# Mutating a minibinder against a Dyella racemase family protein

The target is an aspartate/glutamate racemase family protein from Dyella.

Target sequence: MELSRYFQAYVTRLQALQVDGIAMGSNTLCAVARDHGWPASAVPIIDMIAPTARAVAATGKTNIGVLATSATVRSGVYGAAVRRAVPGARVHEVAASELVDYVEKGIVDGVAITETLRKARSGFPAPIDLLVLGCTHFPWLQRAIEDQFGPGVELLDPAHAVAHEVALRRKVPHRDEANEAGVTRFLTTGDARAFEQNLTLLMGPLREGDEVVQVAPVNL

Starting binder: RKRTRRIAIIFDFADFDSKSPASELAAQASLLQFVKKLRSVLDDDDDDDDDDVSIIVFADDGPPPQ

A model of the two together, with the target as the first chain:
């Protein structure tokens, strides 16, 4: 209930910025919306879960694994969505929250990663042919995951499914006063200066080619 | 003829330990990777009437409400 009100505050603030649509980049908030309802919104909210399930269906694969945090696995949102989109699919969800901790410490390969991935693979009771990367940190581990699961397992990043769904909504109305093509604006409730410094470290100069990157504080 | 769509992304850091500088950097790197993926897909030429997209990333790393 409290997290649902926080989610509504995000949506309300973004609507005040006159956005044409909202794409989810949070598995946890999507799980909350499943349990407690989506916030009220005057613009489309593009889920992470449903588009991912549609992408799974499009592959034609039916032995589906989900690698995610403990919270996401407990919610069951991916399993429910995939079974709805692919009736008869075998879906298993394995929690590997340790991988999040490793990535946050800058650890993306080595024995700790290999052992954790081996344990996660053993948590699937039967061979899988597709693995959903149900955490935004897991693409950093893509090489290690490919090595552990092998070439017979397709990896699916929900970010790609969300992006595809955004692209399908090309007819979303635009506003001429919001003509900021090529601008990416990061709004943070945290320390905007520290965030900007980290982005510079990760991507180099904040203006590169036609893309302009801006960072600003935001209050809910 | 060009249209600009303003698409917001909600990226919530509440599930990450963002209290250390290393954890914050890793979370921000994951967010950047997500944004780059979105940009890449949106920049694909899959029809003649492609629109430019303005992206607003709402990156919330404040404490969750009580």
């Amino acid at each position: 209930m409290e997290l649902s009100r926080y989610f509504q505050a995000y949506v309300t603030r973004l609507q005040a910025l006159q956005v044409d649509g909202i794409a989810m980049g949070s598995n946890t908030l999507c799980a909350v919306a499943r349990d407690h309802g989506w916030p009220a919104s005057a613009v489309p909210i593009i889920d992470m879960i449903a588009p991912t399930a549609r992408a799974v269906a499009a592959t034609g694969k039916t032995n589906i694994g989900v690698l995610a945090t403990s919270a996401t696995v407990r919610s069951g949102v991916y399993g429910a969505a995939v079974r709805r989109a692919v009736p008869g699919a075998r879906v298993h969800e394995v929690a590997a929250s340790e991988l999040v901790d490793y990535v946050e410490k800058g650890i993306v390969d080595g024995v700790a990663i290999t052992e954790t991935l081996r344990k996660a693979r053993s948590g699937f009771p039967a061979p899988i042919d597709l693995l959903v990367l149900g955490c935004t940190h897991f693409p950093w581990l893509q090489r290690a995951i490919e090595d552990q699961f092998g070439p017979g397992v397709e990896l699916l990043d929900p970010a790609h499914a969300v992006a595809h769904e955004v692209a399908l909504r090309r007819k979303v109305p635009h506003r001429d006063e919001a003509n900021e093509a090529g601008v990416t604006r990061f709004l943070t409730t945290g320390d905007a200066r520290a965030f900007e410094q980290n982005l510079t470290l990760l991507m180099g100069p904040l203006r590169e080619g036609d893309e302009v990157v801006q960072v600003a504080p935001v209050n809910l | 003829r060009k249209r600009t769509r303003r698409i917001a992304i909600i990226f919530d850091f509440a599930d990450f330990d963002s209290k250390s500088p290393a954890s914050e950097l890793a979370a921000q790197a994951s967010l950047l990777q997500f944004v780059k993926k979105l940009r890449s897909v949106l920049d694909d030429d899959d029809d003649d009437d492609d629109d430019d997209v303005s992206i607003i990333v709402f990156a919330d790393d404040g404490p969750p409400p009580q």

Every structure and binding outcome here is computed, not measured.

## 1. Candidate R5Y+R6L+D15Q+A26S

The starting binder is our first template. Its R5 hydrogen-bonds to the target's R169 backbone, R6 pairs with target E180, D15 bonds to target T28, and A26 touches target E104. With these mutations, predicted affinity stays about where it was, so the template stands. Those polar links go, but L6 keeps its backbone bonds to target D20 and S26 bonds to target H137, perhaps compensating.

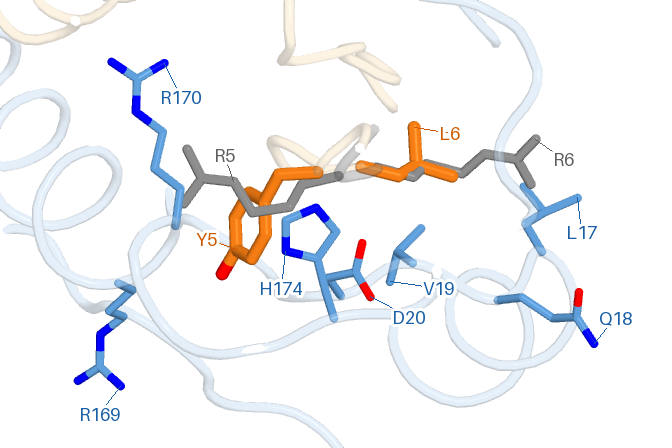
R5Y+R6L near target V19, D20 and R169, with old side chains gray, new ones orange and target residues blue. These views use one predicted model apiece and draw its polar contacts as dashes; some don't hold up in repeat predictions, and the text doesn't count them.

## 2. Candidate F16K+F34E+L38Y+D46E

F16 leans on target H137, helix residues F34 and L38 cover target A159, V162, A163 and V166, and D46 grazes target R170. Predicted binding trails the template's. K16 and E46 find no steady partner, E34 retains only target A159, and Y38 leaves target V166. A carboxylate probably suits this nonpolar surface poorly.

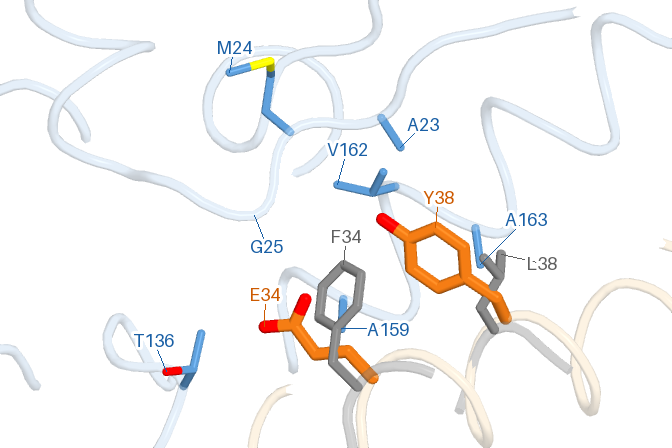
F34E+L38Y beside target A159, V162 and A163.

## 3. Candidate A8Y+K37Y+L42A+I56E

On the strands, A8 touches target L14 and V19, and I56 target L187; on the helix, K37 meets target H160, and L42 target V166 and A167. The model marks this set as affinity-reducing. Y37 bonds to target D157 and E56 pairs with target R185, but A42 loses contact. Y8 may also crowd its site, since neighboring binder R6 leaves target V19.

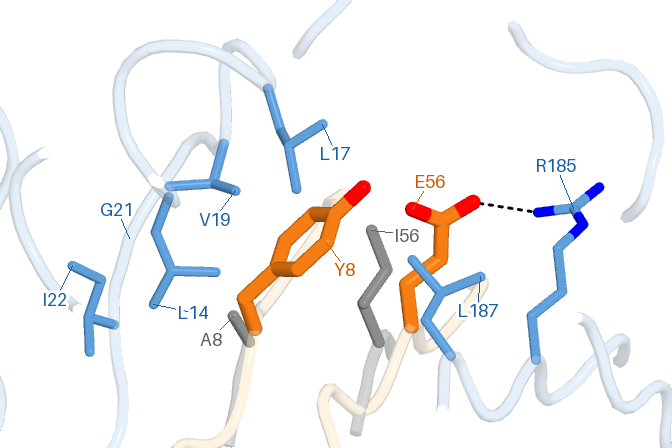
A8Y+I56E among target L14, V19, R185 and L187.

## 4. Candidate A27R+A29K+D46N+I55K

A29 sits against target W140 and L202, and I55 against target T184, while A27 and D46 make only glancing contact. Modeled together, these mutations appear to impair binding. R27 gains a salt bridge to target E104, but both lysines bring charge to sites that held hydrocarbon, which may cost more.

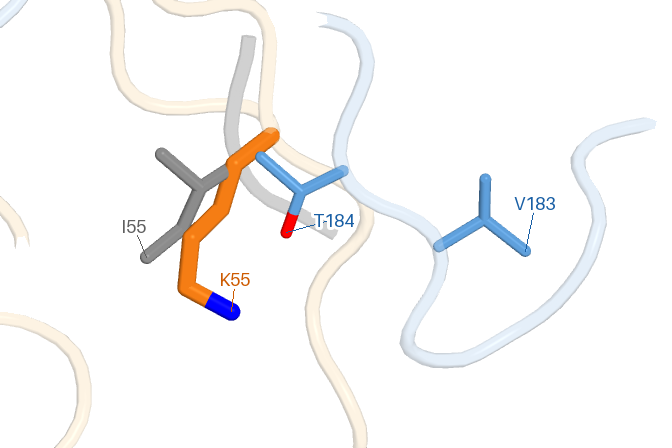
I55K beside target V183 and T184.

## 5. Candidate A29V+L38R

Both positions lie on the helix, A29 facing target W140 and L202, and L38 target A163 and V166. The predicted verdict is destabilizing for binding. The model cannot place this binder reliably, so there are no contacts to read. Arginine on a hydrophobic patch is suspect, as is β-branched valine in a helix.

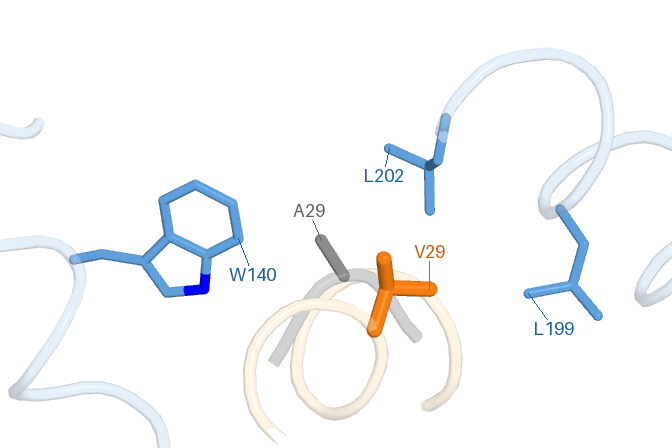
A29V, laid onto the template's pose, with target W140, L199 and L202.

## 6. Candidate D17K+Q33L

The backbone of loop residue D17 bonds to target E104, and Q33 lies against target W140. Computed affinity hardly moves, and neither mutation is kept. K17 has no lasting contact, while L33 still covers the tryptophan, suggesting that the glutamine's amide is dispensable.

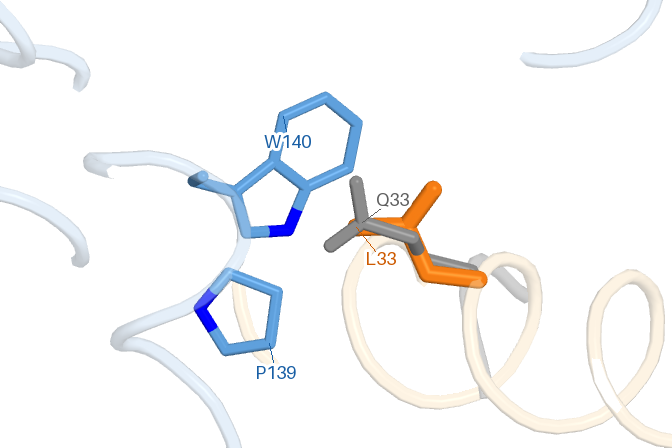
Q33L next to target P139 and W140.

## 7. Candidate L38F+A59V

L38 rests on target A163 and V166; A59, on the second strand, pairs with the target's L187 backbone and touches target F195. Predicted binding surpasses the template's, and this candidate replaces it. F38 additionally reaches target A23 and V162, while V59 contacts target T188 and extends the backbone pairing to target T189. Fuller nonpolar packing and valine's preference for strands could both contribute.

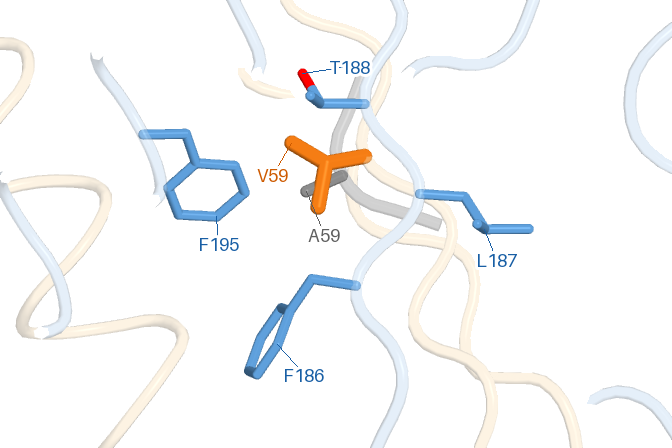
A59V among target F186, L187, T188 and F195.

## 8. Candidate Q33M+V35F

Helix residues Q33 and V35 touch target W140 and F186, respectively. The prediction reads as affinity-neutral, leaving the template unchanged. M33 adds target P139 and F35 adds target T184, but binder L31 loses target F195, so gains and losses may cancel.

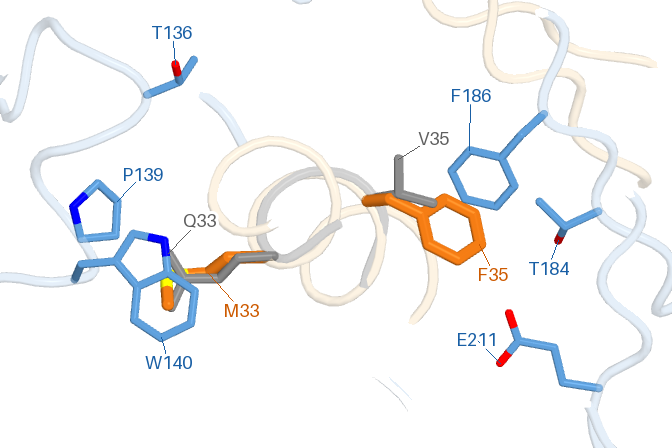
Q33M+V35F with target P139, W140, T184 and F186.

## 9. Candidate R1Y+F38W+S54N+F58M

R1 pairs with target D176, S54 touches target E180, F38 fills the patch around target V162, and F58 spans target Y10, L14 and V218. In the model, this combination weakens binding. The salt bridge disappears, W38 finds no additional partners, and M58 gives up target Y10 and T189. Losing that ring plausibly outweighs N54's new bond to the target's V183 backbone.

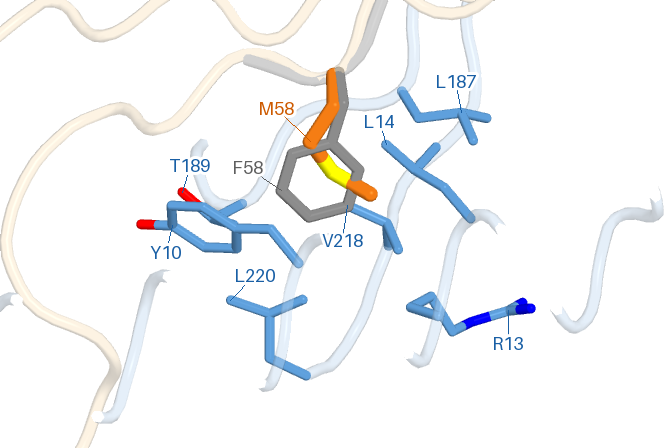
F58M among target Y10, L14, L187 and V218.

## 10. Candidate R3I+V59I

R3 forms a salt bridge with target D20, and V59 contacts target T188 and F195. The computed verdict is neutral, so the template stays. I3 moves to target P173, while I59 preserves the strand pairing and adds target F186. Either β-branched hydrophobe seems to fit position 59.

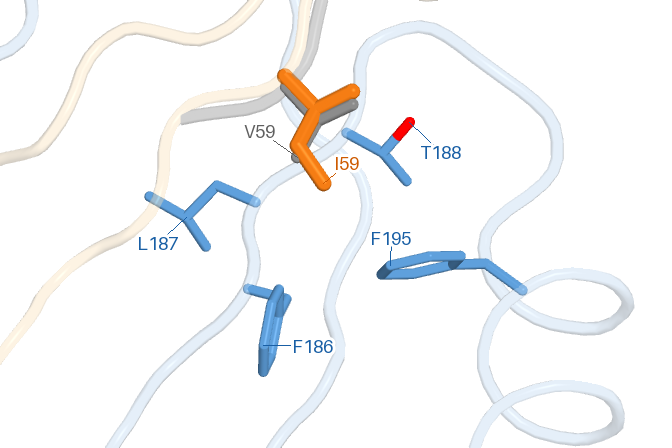
V59I beside target F186, T188 and F195.

## 11. Candidate R5H+R6Q

In this template, R5 bonds to the target's V166 backbone and R6 pairs with target E180. Predicted affinity is essentially unchanged, and the arginines stay. H5 still touches target R170; Q6 keeps its backbone bonds to target D20 and bonds to target R185. As in candidate 1, neither arginine looks essential.

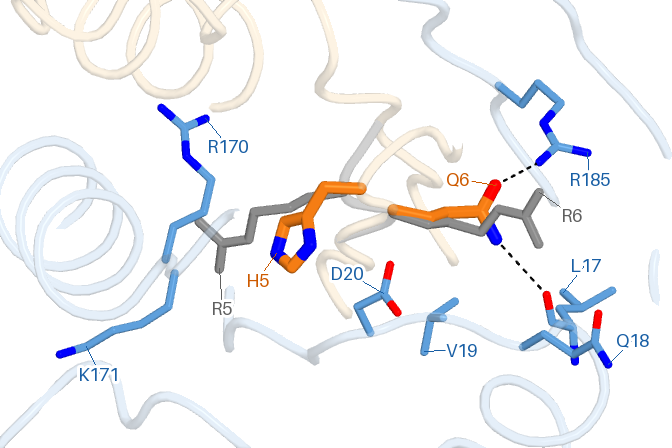
R5H+R6Q near target D20, R170 and R185.

## 12. Candidate V53T+I55L

On the second strand, V53 merely brushes target A181 and G182, while I55 pairs with the target's V183 and R185 backbone and touches target T184. This variant is predicted to outperform the template, and takes its place. Local contacts scarcely change and do not explain the gain. Elsewhere, binder T4 gains a backbone bond to target R175, and binder L32 meets target L202.

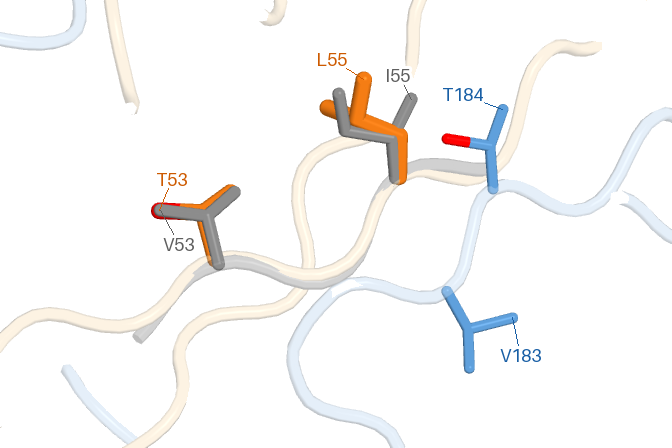
V53T+I55L by target V183 and T184.

## 13. Candidate D15S+L42F+D52S+L55Y

D15 hydrogen-bonds to target S26, N27 and T28; L42 touches target V166 and A167, D52 target A181, and L55 target T184. The calculation classes these mutations as affinity-reducing. F42, S52 and Y55 keep their partners, but S15 loses the polar network. That may matter, although Q15 also let go in candidate 1 without a net penalty.

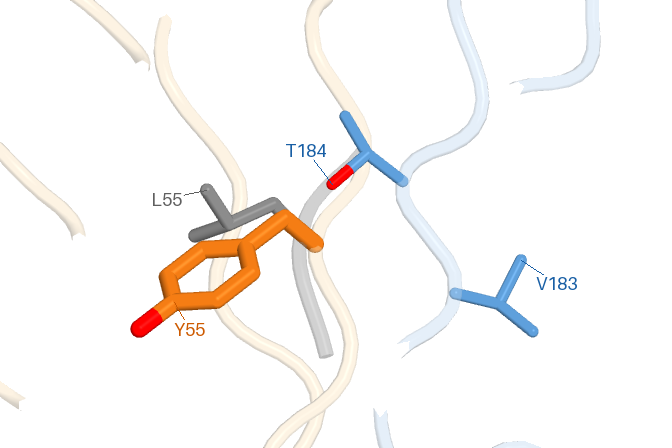
L55Y alongside target V183 and T184.

## 14. Candidate A29F+V57W

A29 faces target W140 and L202, and V57 lies against target F186. Modeling the pair suggests impaired binding. Both rings merely keep the old partners, while binder S30 loses its hydrogen bond to target H137. The added bulk may be nudging the helix out of place.

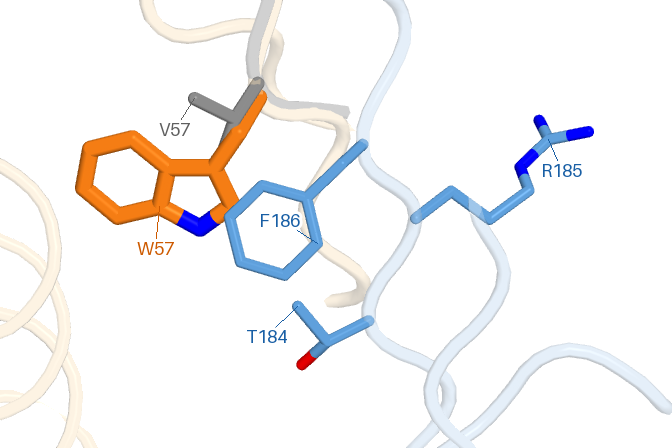
V57W beside target T184, R185 and F186.

## 15. Candidate R5T+Q28F

R5 bonds to the target's V166 backbone, and helix residue Q28 touches target F195 and bonds to target N198. The predicted effect on binding is destabilizing. T5 shifts to target D20 and R170; F28 reaches target L199 but cannot hydrogen-bond, and binder A29 loses target L202. Since position 5 tolerates other replacements, I suspect Q28F, though it is not tested alone.

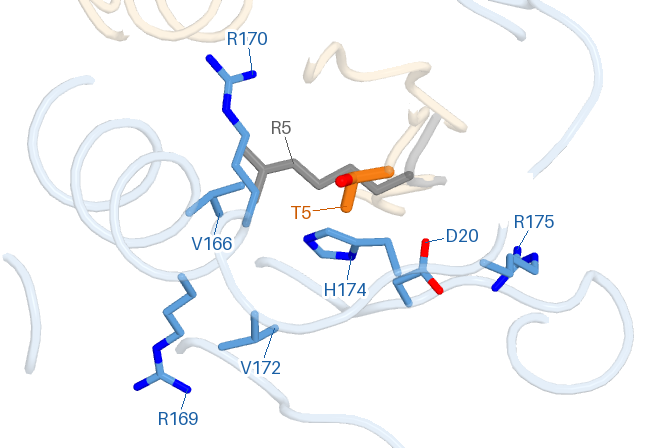
R5T near target D20, V166 and R170.

## 16. Candidate D12S+A14R+S23A+I56E

D12 touches target Y10 and L29, A14 target L3 and T28, S23 target E104, and I56 target L17 and L187. With these mutations, predicted affinity rises, and all are kept. S12, R14 and A23 retain target L29, L3 and E104, respectively, while E56 forms a salt bridge with target R185. That pairing may help, as may removing charge beside target L29, but the same bridge does not rescue candidate 3.

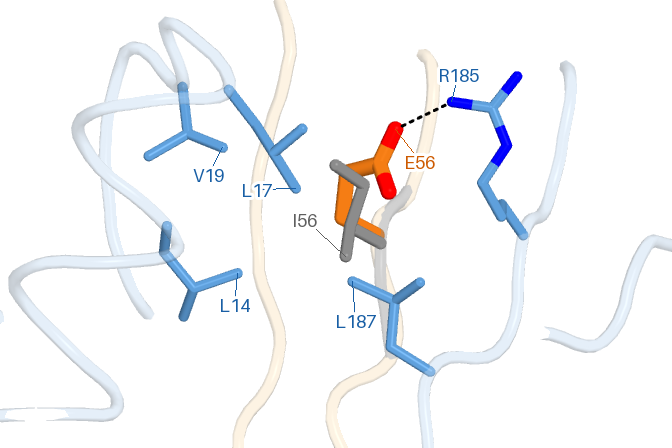
I56E with target V19, R185 and L187.

## The final design and what the target favors

Candidate 16 is the best overall, carrying D12S+A14R+S23A+L38F+V53T+I55L+I56E+A59V. It is predicted to bind far better than the starting binder, with a confidently modeled interface.

Final binder: RKRTRRIAIIFSFRDFDSKSPAAELAAQASLLQFVKKFRSVLDDDDDDDDDDTSLEVFVDDGPPPQ

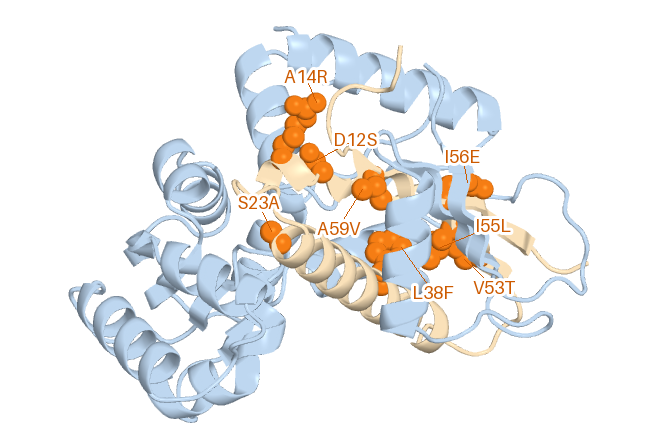
The final complex, with the target pale blue, the binder pale orange and mutated side chains as orange spheres.

The predictions favor a binder that pairs its strands with the target's: positions 6–10 along target D20–G25, and 55–59 along target V183–T189. They favor a small residue at binder position 8, leucine at 55, valine at 57, phenylalanine at 58, and valine or isoleucine at 59. Glutamate at 56 complements target R185.

On the binder's helix, they favor hydrophobes at 34, 38 and 42 against the target's A159–A167 surface, particularly F38, with L25 and L32 against target L202. Polar contacts worth preserving join binder D15 to target S26–T28, Q28 to target N198, and S30 to target H137 and W140. Binder positions 5, 6 and 33 look more permissive.

The models argue against charge at binder positions 34, 38 and 55, anything larger than alanine at 29, and big rings at 8, 55 or 57. Because every candidate combines mutations, these single-position preferences remain inferences.